# Shaping a Two-Helix Binder for dTTP/UTP Pyrophosphatase

The target was a dTTP/UTP pyrophosphatase from the Bacteroidota/Chlorobiota group, possibly a single domain of the full protein.

Target sequence: MLSHIQKYDILLASNSPRRRELLSGLGIEYQVTALPNIDESYPETLQGEEIPQYIATVKAEAYKPEMSDKTLLITADTIVWLNGKVFGKPKDKDDAKNMLRTLSGNIHTVITGVCITTQEKQISFAVSTDVSFATLDEEEIDFYVENYAPLDKAGAYGIQEWIGFVGVNGINGSYFNVMGLPIHRLYQELKHF

The site had two neighbouring patches. One ran from target Arg20 and Glu21 along a helix and through a loop to Val32. The other combined hydrophobic target residues, including Ile159, Phe165, Val168, Ile171 and Phe176, with Tyr148, Gln160 and Tyr175.

The binder was a 63-residue minibinder with two helices.

Starting sequence: MSPLWQRHFELSQELLSLFENFFQQVLAGEATPEDFRAYEARRRDLERQIDEVFEAYQEEQRQ

Folding the sequences together gives this model.
Amino acid sequence: MLSHIQKYDILLASNSPRRRELLSGLGIEYQVTALPNIDESYPETLQGEEIPQYIATVKAEAYKPEMSDKTLLITADTIVWLNGKVFGKPKDKDDAKNMLRTLSGNIHTVITGVCITTQEKQISFAVSTDVSFATLDEEEIDFYVENYAPLDKAGAYGIQEWIGFVGVNGINGSYFNVMGLPIHRLYQELKHF
Amino acid sequence: MSPLWQRHFELSQELLSLFENFFQQVLAGEATPEDFRAYEARRRDLERQIDEVFEAYQEEQRQ
């Protein structure tokens, strides 16, 4: 499966351990890289799925100097989206708690943009998953943030952690997309690449 | 394919199955606090093994 892309040296451009774990589930061999200080700003006119799709593409452009003619580069970006507002990675634990207070009792959308780039071809897409949070009290928010330190995660949470056990009423979409990589959609795009 | 990469893949598949199975149990209202403790212990153990194998694989690739 996916034998036609195994001719490439596949490169995952991400620091996320979760994305590495998810990509490994596809059974393809790859290497990882991460450039520091990539500018992830985006035009304020973008909304929803446009945002992480754009950022994934901007990341791809930053990595092009590291590509050869045999490289297949995968870049991704994940945002949490609620009422027109982007929730990225929290700046510190207080910011994480504030994000969780805002998400508490609401249905938010987790959106992951992915860009696949070779010397000859570039495609991008975004996948959205709705996540319904229960009402979280202050003790629950404090416990989760202090014990899990979710500073590397958009929206200040990982669904695979304690908050997914006690605080998520349901999802509409892909569990793995919420973790940071829409592996079903990515597999389909690689299959037809 | 390196044997280390094959092991990394097998562990990763087990981890992804663990995530899905436990989350479905939660949504069905069937997960207990004991189930979560077992799930979290297994998740951390798998993550540790995956990290160790991946580091070994990266070291192999440098040689």

Each design introduced one or two replacements into the best binder so far, called the incumbent, and was compared with it. All structures and outcomes were computed predictions, untested by experiment.

## Design 1: E40D

In the model, E40D appeared to leave the binder worse at binding the target. Glu40, on binder helix 2, had rested against target Tyr148 and formed a hydrogen bond with it. Aspartate kept the charge but, being one methylene shorter, hardly reached the ring, which suggested that length mattered here.

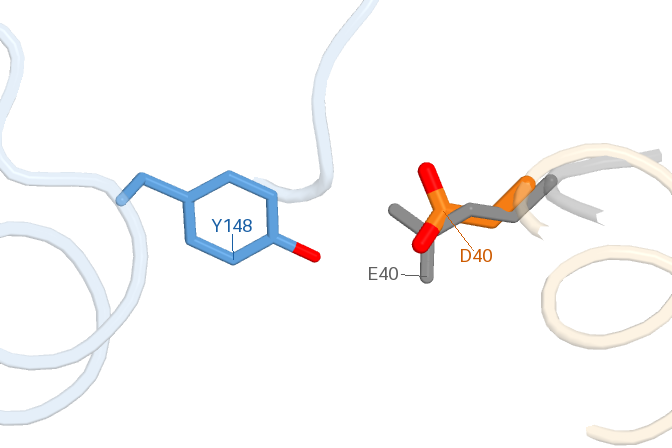
E40D near target Tyr148, with the old side chain in gray, the new one in orange and the target in blue. Here and below, any dashes link polar atoms that lie close in one sampled model; a bond that most other predictions lack is treated as absent in the text.

## Design 2: F54W

When F54W was introduced, binding was predicted to stay about the same. Phe54, on binder helix 2, had lain against target Arg20 and Val32. The larger indole kept both and also reached target Tyr30, but the wider contact brought no clear benefit. The starting sequence remained the incumbent.

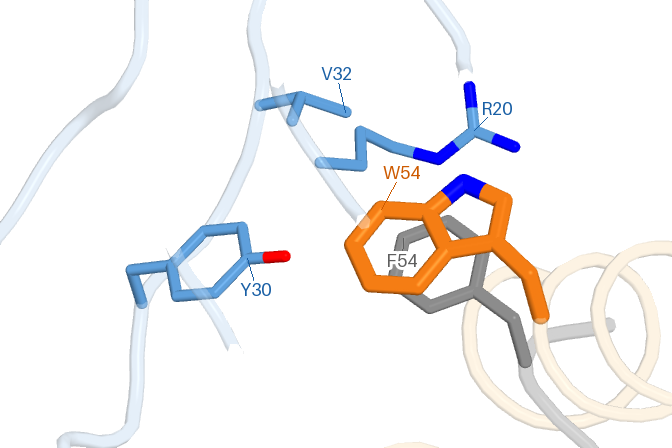
F54W beside target Arg20, Tyr30 and Val32.

## Design 3: F9R and F19H

Against the incumbent, the variant with F9R and F19H tied on predicted affinity. On binder helix 1, Phe9 had covered target Gly25 and Gly27, whereas arginine only brushed that region. Binder His19 retained target Gln160, Tyr175 and Met179 but lost Phe176. A new contact between binder Ile50 and target Glu21 may have offset these losses. Neither replacement was kept.

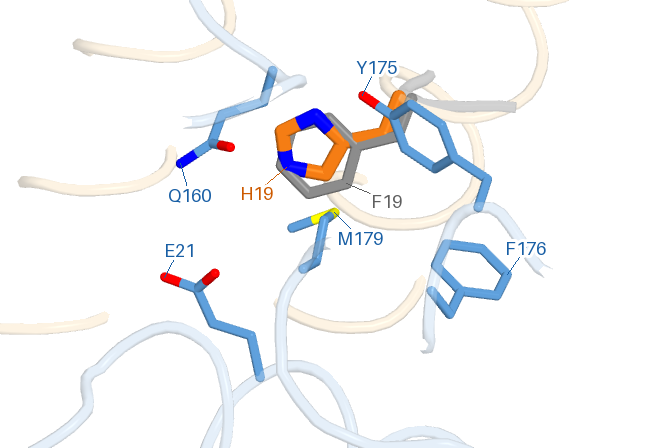
F19H among target Glu21, Gln160, Tyr175, Phe176 and Met179.

## Design 4: F23M

Once the binder acquired F23M, the complex was expected to be far less stable. Phe23, on binder helix 1, had occupied a pocket formed by target Ile159, Val168, Ile171 and Tyr175. Methionine met target Phe165 instead, and binder Phe19 and Glu20 lost touch with target Phe176. Hydrophobicity alone seemed insufficient in a pocket that suited a broad, rigid ring.

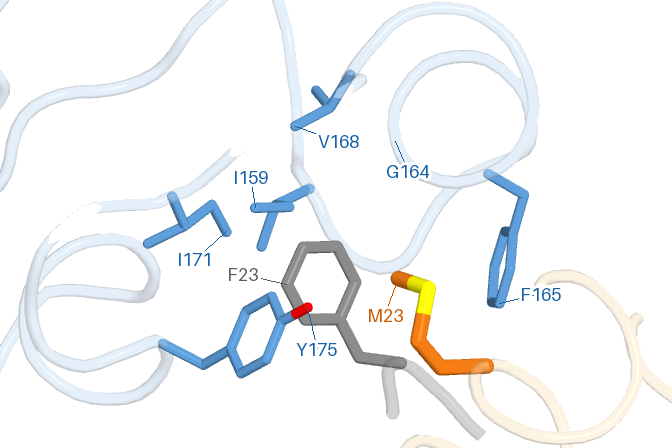
F23M with target Ile159, Phe165, Val168, Ile171 and Tyr175.

## Design 5: Y39F

With Y39F, predicted binding went down sharply. Tyr39, on binder helix 2, had formed a hydrogen bond to the backbone of target Gln160. Phenylalanine could not make that bond and scarcely met the residue. Because the two side chains differ only by a hydroxyl, the result pointed to this bond as an important anchor.

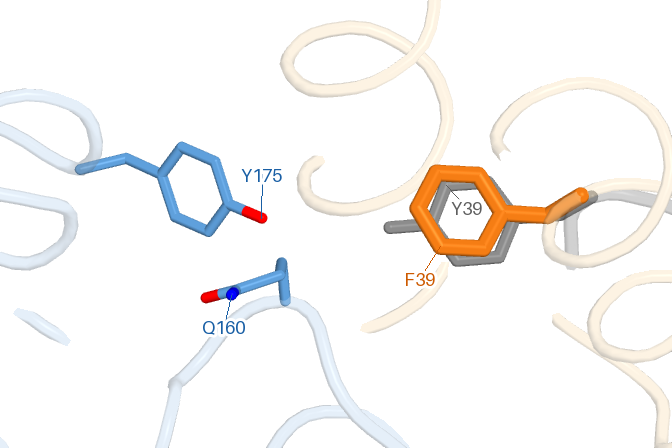
Y39F beside target Gln160 and Tyr175.

## Design 6: F23N

In the model, F23N appeared to leave the binder far worse at binding. The binder could not be placed reliably, so its new contacts were unknown. A small, polar amide was presumably a poor substitute for the ring in the target's hydrophobic pocket, consistent with Design 4.

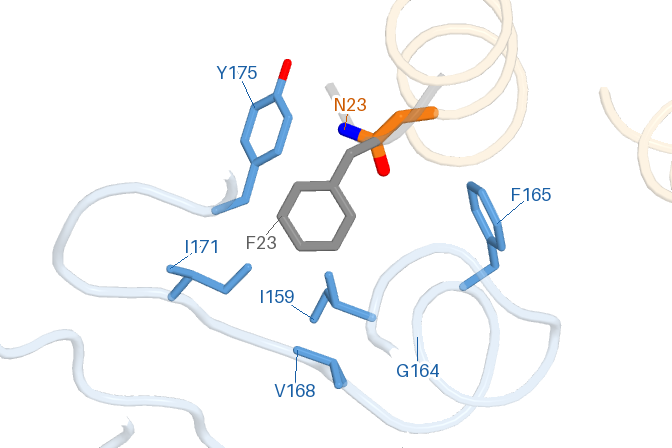
F23N with target Ile159, Phe165, Val168, Ile171 and Tyr175.

## Design 7: Y39Q and D51E

When Y39Q and D51E were introduced, binding was predicted to weaken greatly. On binder helix 2, Tyr39 had bonded to the backbone of target Gln160, and Asp51 had formed a salt bridge with target Arg20. The variant gave no trustworthy binding arrangement. Design 5 made the missing tyrosine a plausible cause, although the two effects were not separated here.

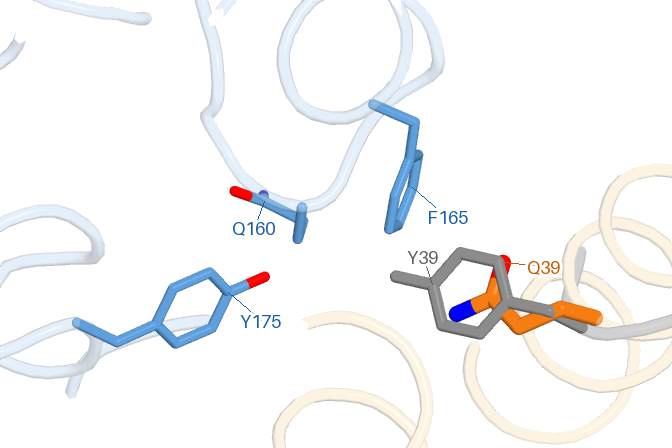
Y39Q near target Gln160, Phe165 and Tyr175.

## Design 8: D51E and F54W

Against the incumbent, the variant with D51E and F54W won on predicted affinity. Binder Trp54 again added target Tyr30 to Arg20 and Val32, while binder Glu51 gave up the salt bridge and found no consistent partner. Elsewhere, binder Gln13 bonded to the backbone of target Gly25, and binder Gln61 met target Gln31.

Since F54W alone had tied, D51E appeared to help in its presence, though the contacts at position 51 did not explain how. Both replacements were carried forward.

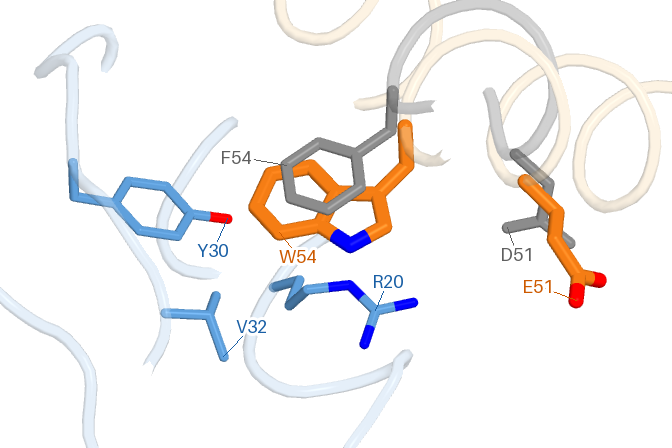
F54W and D51E with target Arg20, Tyr30 and Val32.

## Design 9: H8F

Once the binder acquired H8F, the complex was expected to be more stable. His8, on binder helix 1, had formed a hydrogen bond with target Ser24. Phenylalanine instead settled against target Arg20 and Tyr30, while binder Gln13 switched from target Gly25 to Ser24. The binder thus seemed to gain nonpolar packing without leaving the serine unpaired. This design became the incumbent.

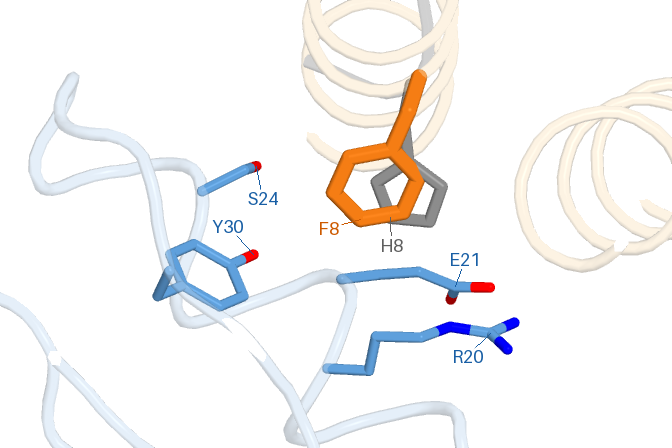
H8F among target Arg20, Glu21, Ser24 and Tyr30.

## Design 10: L16I and E40I

With L16I and E40I, computed binding fell steeply. Leu16, on binder helix 1, had spanned both patches by touching target Leu22 and Phe176. Isoleucine, which branches closer to the backbone, kept only Phe176. Binder Ile40 meanwhile had no polar group for bonding to target Tyr148. Either loss could have contributed.

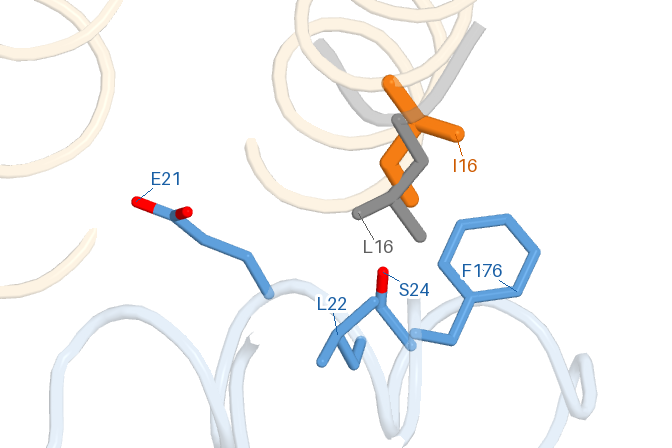
L16I near target Glu21, Leu22, Ser24 and Phe176.

## Design 11: Q13L and W54F

In the model, Q13L and W54F appeared to leave the binder much worse at binding. On binder helix 1, Leu13 could not preserve the hydrogen bond to target Ser24 and merely grazed Gly25. Binder Phe54 still met target Arg20 and Val32, as the incumbent's tryptophan had. The lost bond offered the more visible explanation, but the smaller ring could also have mattered.

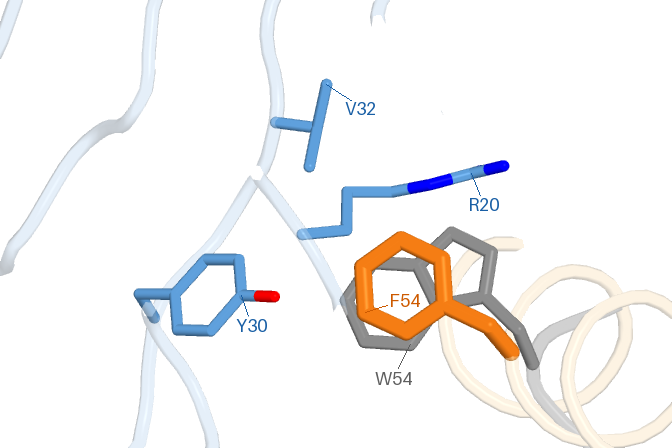
W54F beside target Arg20, Tyr30 and Val32.

## Design 12: F36P and Q61I

When F36P and Q61I were introduced into helix 2, binding was predicted to weaken. Binder Phe36 had leaned on target Trp162 and Phe165, and proline kept only the latter. Binder position 61 made marginal contact with target Gln31 both before and after. Lost aromatic packing and proline's tendency to disturb helices were plausible causes, although neither replacement was tested alone.

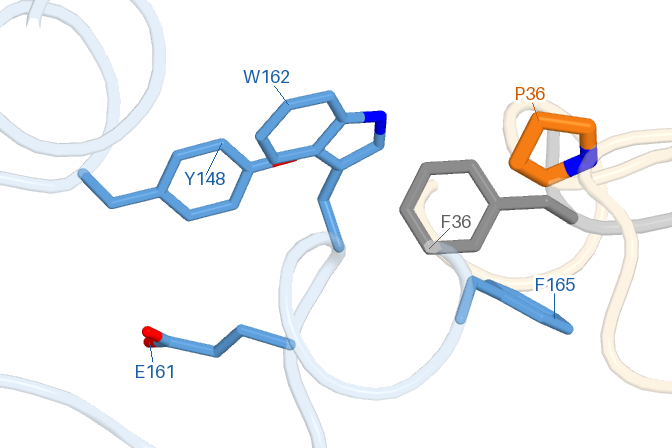
F36P with target Tyr148, Glu161, Trp162 and Phe165.

## Design 13: E51W

Against the incumbent, the E51W variant lost heavily on predicted affinity. In this incumbent, unlike in Design 8, binder Glu51 formed a salt bridge with target Arg20. Tryptophan removed the charge and made no lasting contact. Binder Phe23 also lost target Ile159 and Val168, suggesting that the disturbance spread to the other patch.

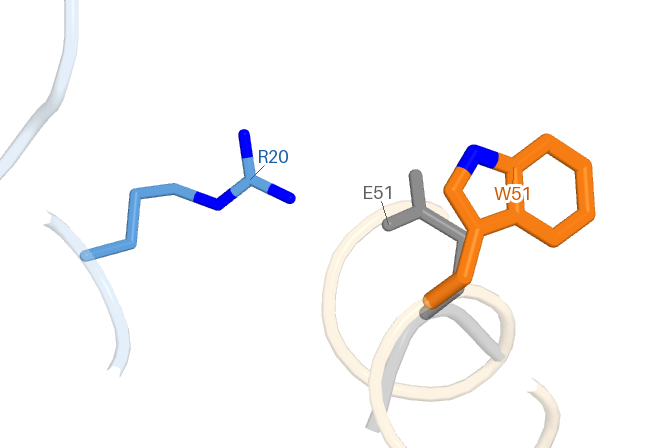
E51W near target Arg20.

## Design 14: T32S

Once the binder acquired T32S, the complex was expected to be about as stable as before. In the loop between the binder's helices, threonine and serine alike only skimmed target Phe165, so the missing methyl group probably had little to contribute. The incumbent was retained.

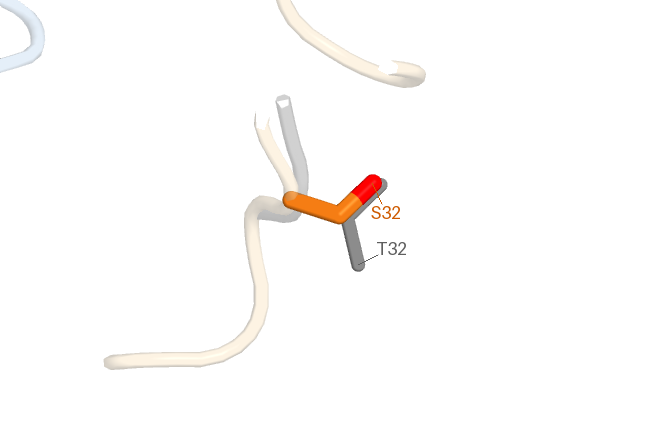
T32S, with no target residue close enough to be drawn.

## Design 15: I50Y and E51Q

With I50Y and E51Q, modelled binding dropped sharply. Ile50, on binder helix 2, had rested on target Glu21, whereas tyrosine formed hydrogen bonds to target Arg20 and the backbone of Pro17. However, neutral binder Gln51 lost the salt bridge to target Arg20, and binder Glu47 lost one to target Arg18. The new bonds apparently could not compensate for the lost charge pairing, the added bulk, or both.

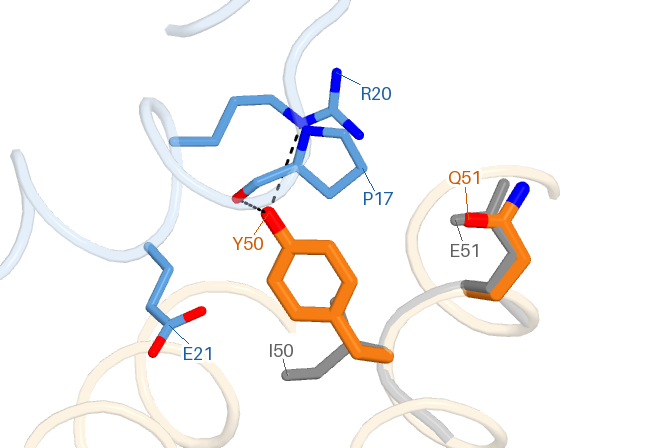
I50Y and E51Q with target Pro17, Arg20 and Glu21, the old binder laid onto the new pose.

## Design 16: L16R

In the model, L16R appeared to leave the binder worse at binding. Binder Arg16 kept target Phe176 and formed a hydrogen bond with Ser24, but gave up Leu22. Isoleucine had lost the same contact in Design 10, suggesting that leucine's nonpolar shape best suited the junction between the patches.

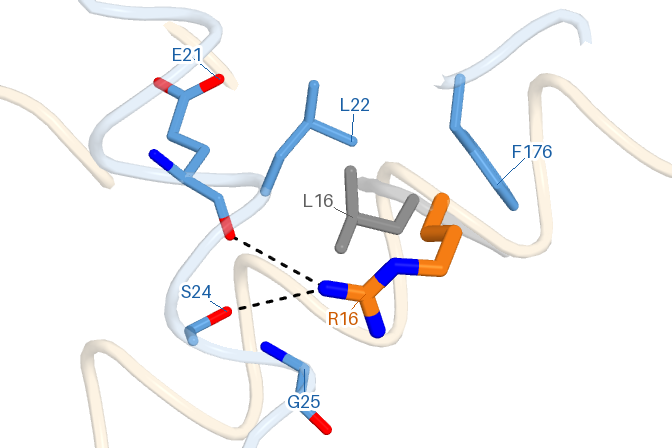
L16R among target Glu21, Leu22, Ser24, Gly25 and Phe176.

## Design 17: W5F and F19M

When W5F and F19M were introduced into helix 1, binding was predicted to improve. Binder Phe5 kept target Glu29 and Tyr30 and added Ile28. Nearby, binder Met1 also reached target Ile28, and the backbone of binder Ser2 bonded to target Glu29. Binder Met19 preserved the contacts with target Gln160, Tyr175 and Met179.

The smaller ring may have let the binder's amino terminus settle against the target loop, or flexible methionine may have fitted better. The credit could not be divided, and both replacements were kept.

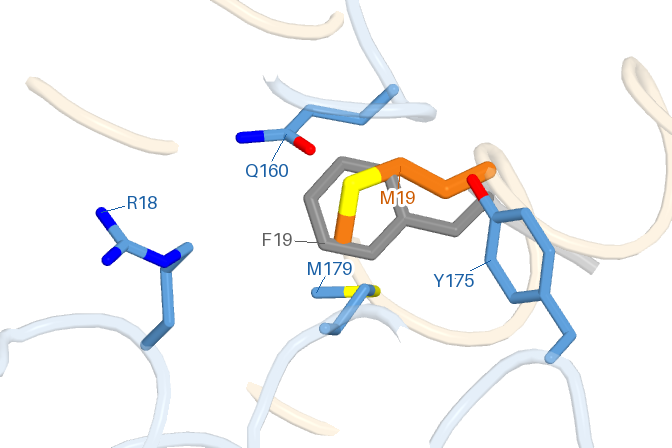
F19M with target Arg18, Gln160, Tyr175 and Met179.

## What the target wanted from a binder

Design 17 was the best overall. It carried W5F, H8F, F19M, D51E and F54W, had a confidently modelled interface, and was predicted to bind far better than the starting sequence.

Final sequence: MSPLFQRFFELSQELLSLMENFFQQVLAGEATPEDFRAYEARRRDLERQIEEVWEAYQEEQRQ

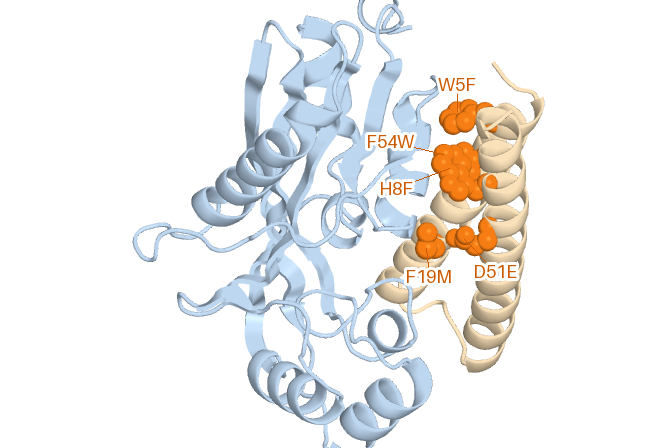
The final complex, with the target in pale blue, the binder in pale orange and the side chains that differ from the start as orange spheres.

At the hydrophobic patch, the predictions favored binder Phe23 in the pocket and Tyr39 bonded to the backbone of target Gln160. Binder Glu40 supplied the reach for target Tyr148, Phe36 covered target Trp162 and Phe165, and Leu16 linked the patches. Binder position 19 was more permissive, accepting histidine or methionine within paired replacements.

At the other patch, the predictions favored phenylalanine at binder position 8, with Gln13 bonding to target Ser24. They also favored binder Glu51 together with Trp54 around target Arg20, and Phe5 on the target loop when accompanied by binder Met19.

The changes to avoid, by these predictions, were removing the ring at binder position 23 or the hydroxyl at 39, shortening the acid at 40, and placing arginine at 16 or tryptophan at 51. Extra contacts alone did not guarantee better predicted binding, and the gains came in designs that left the anchoring side chains in place.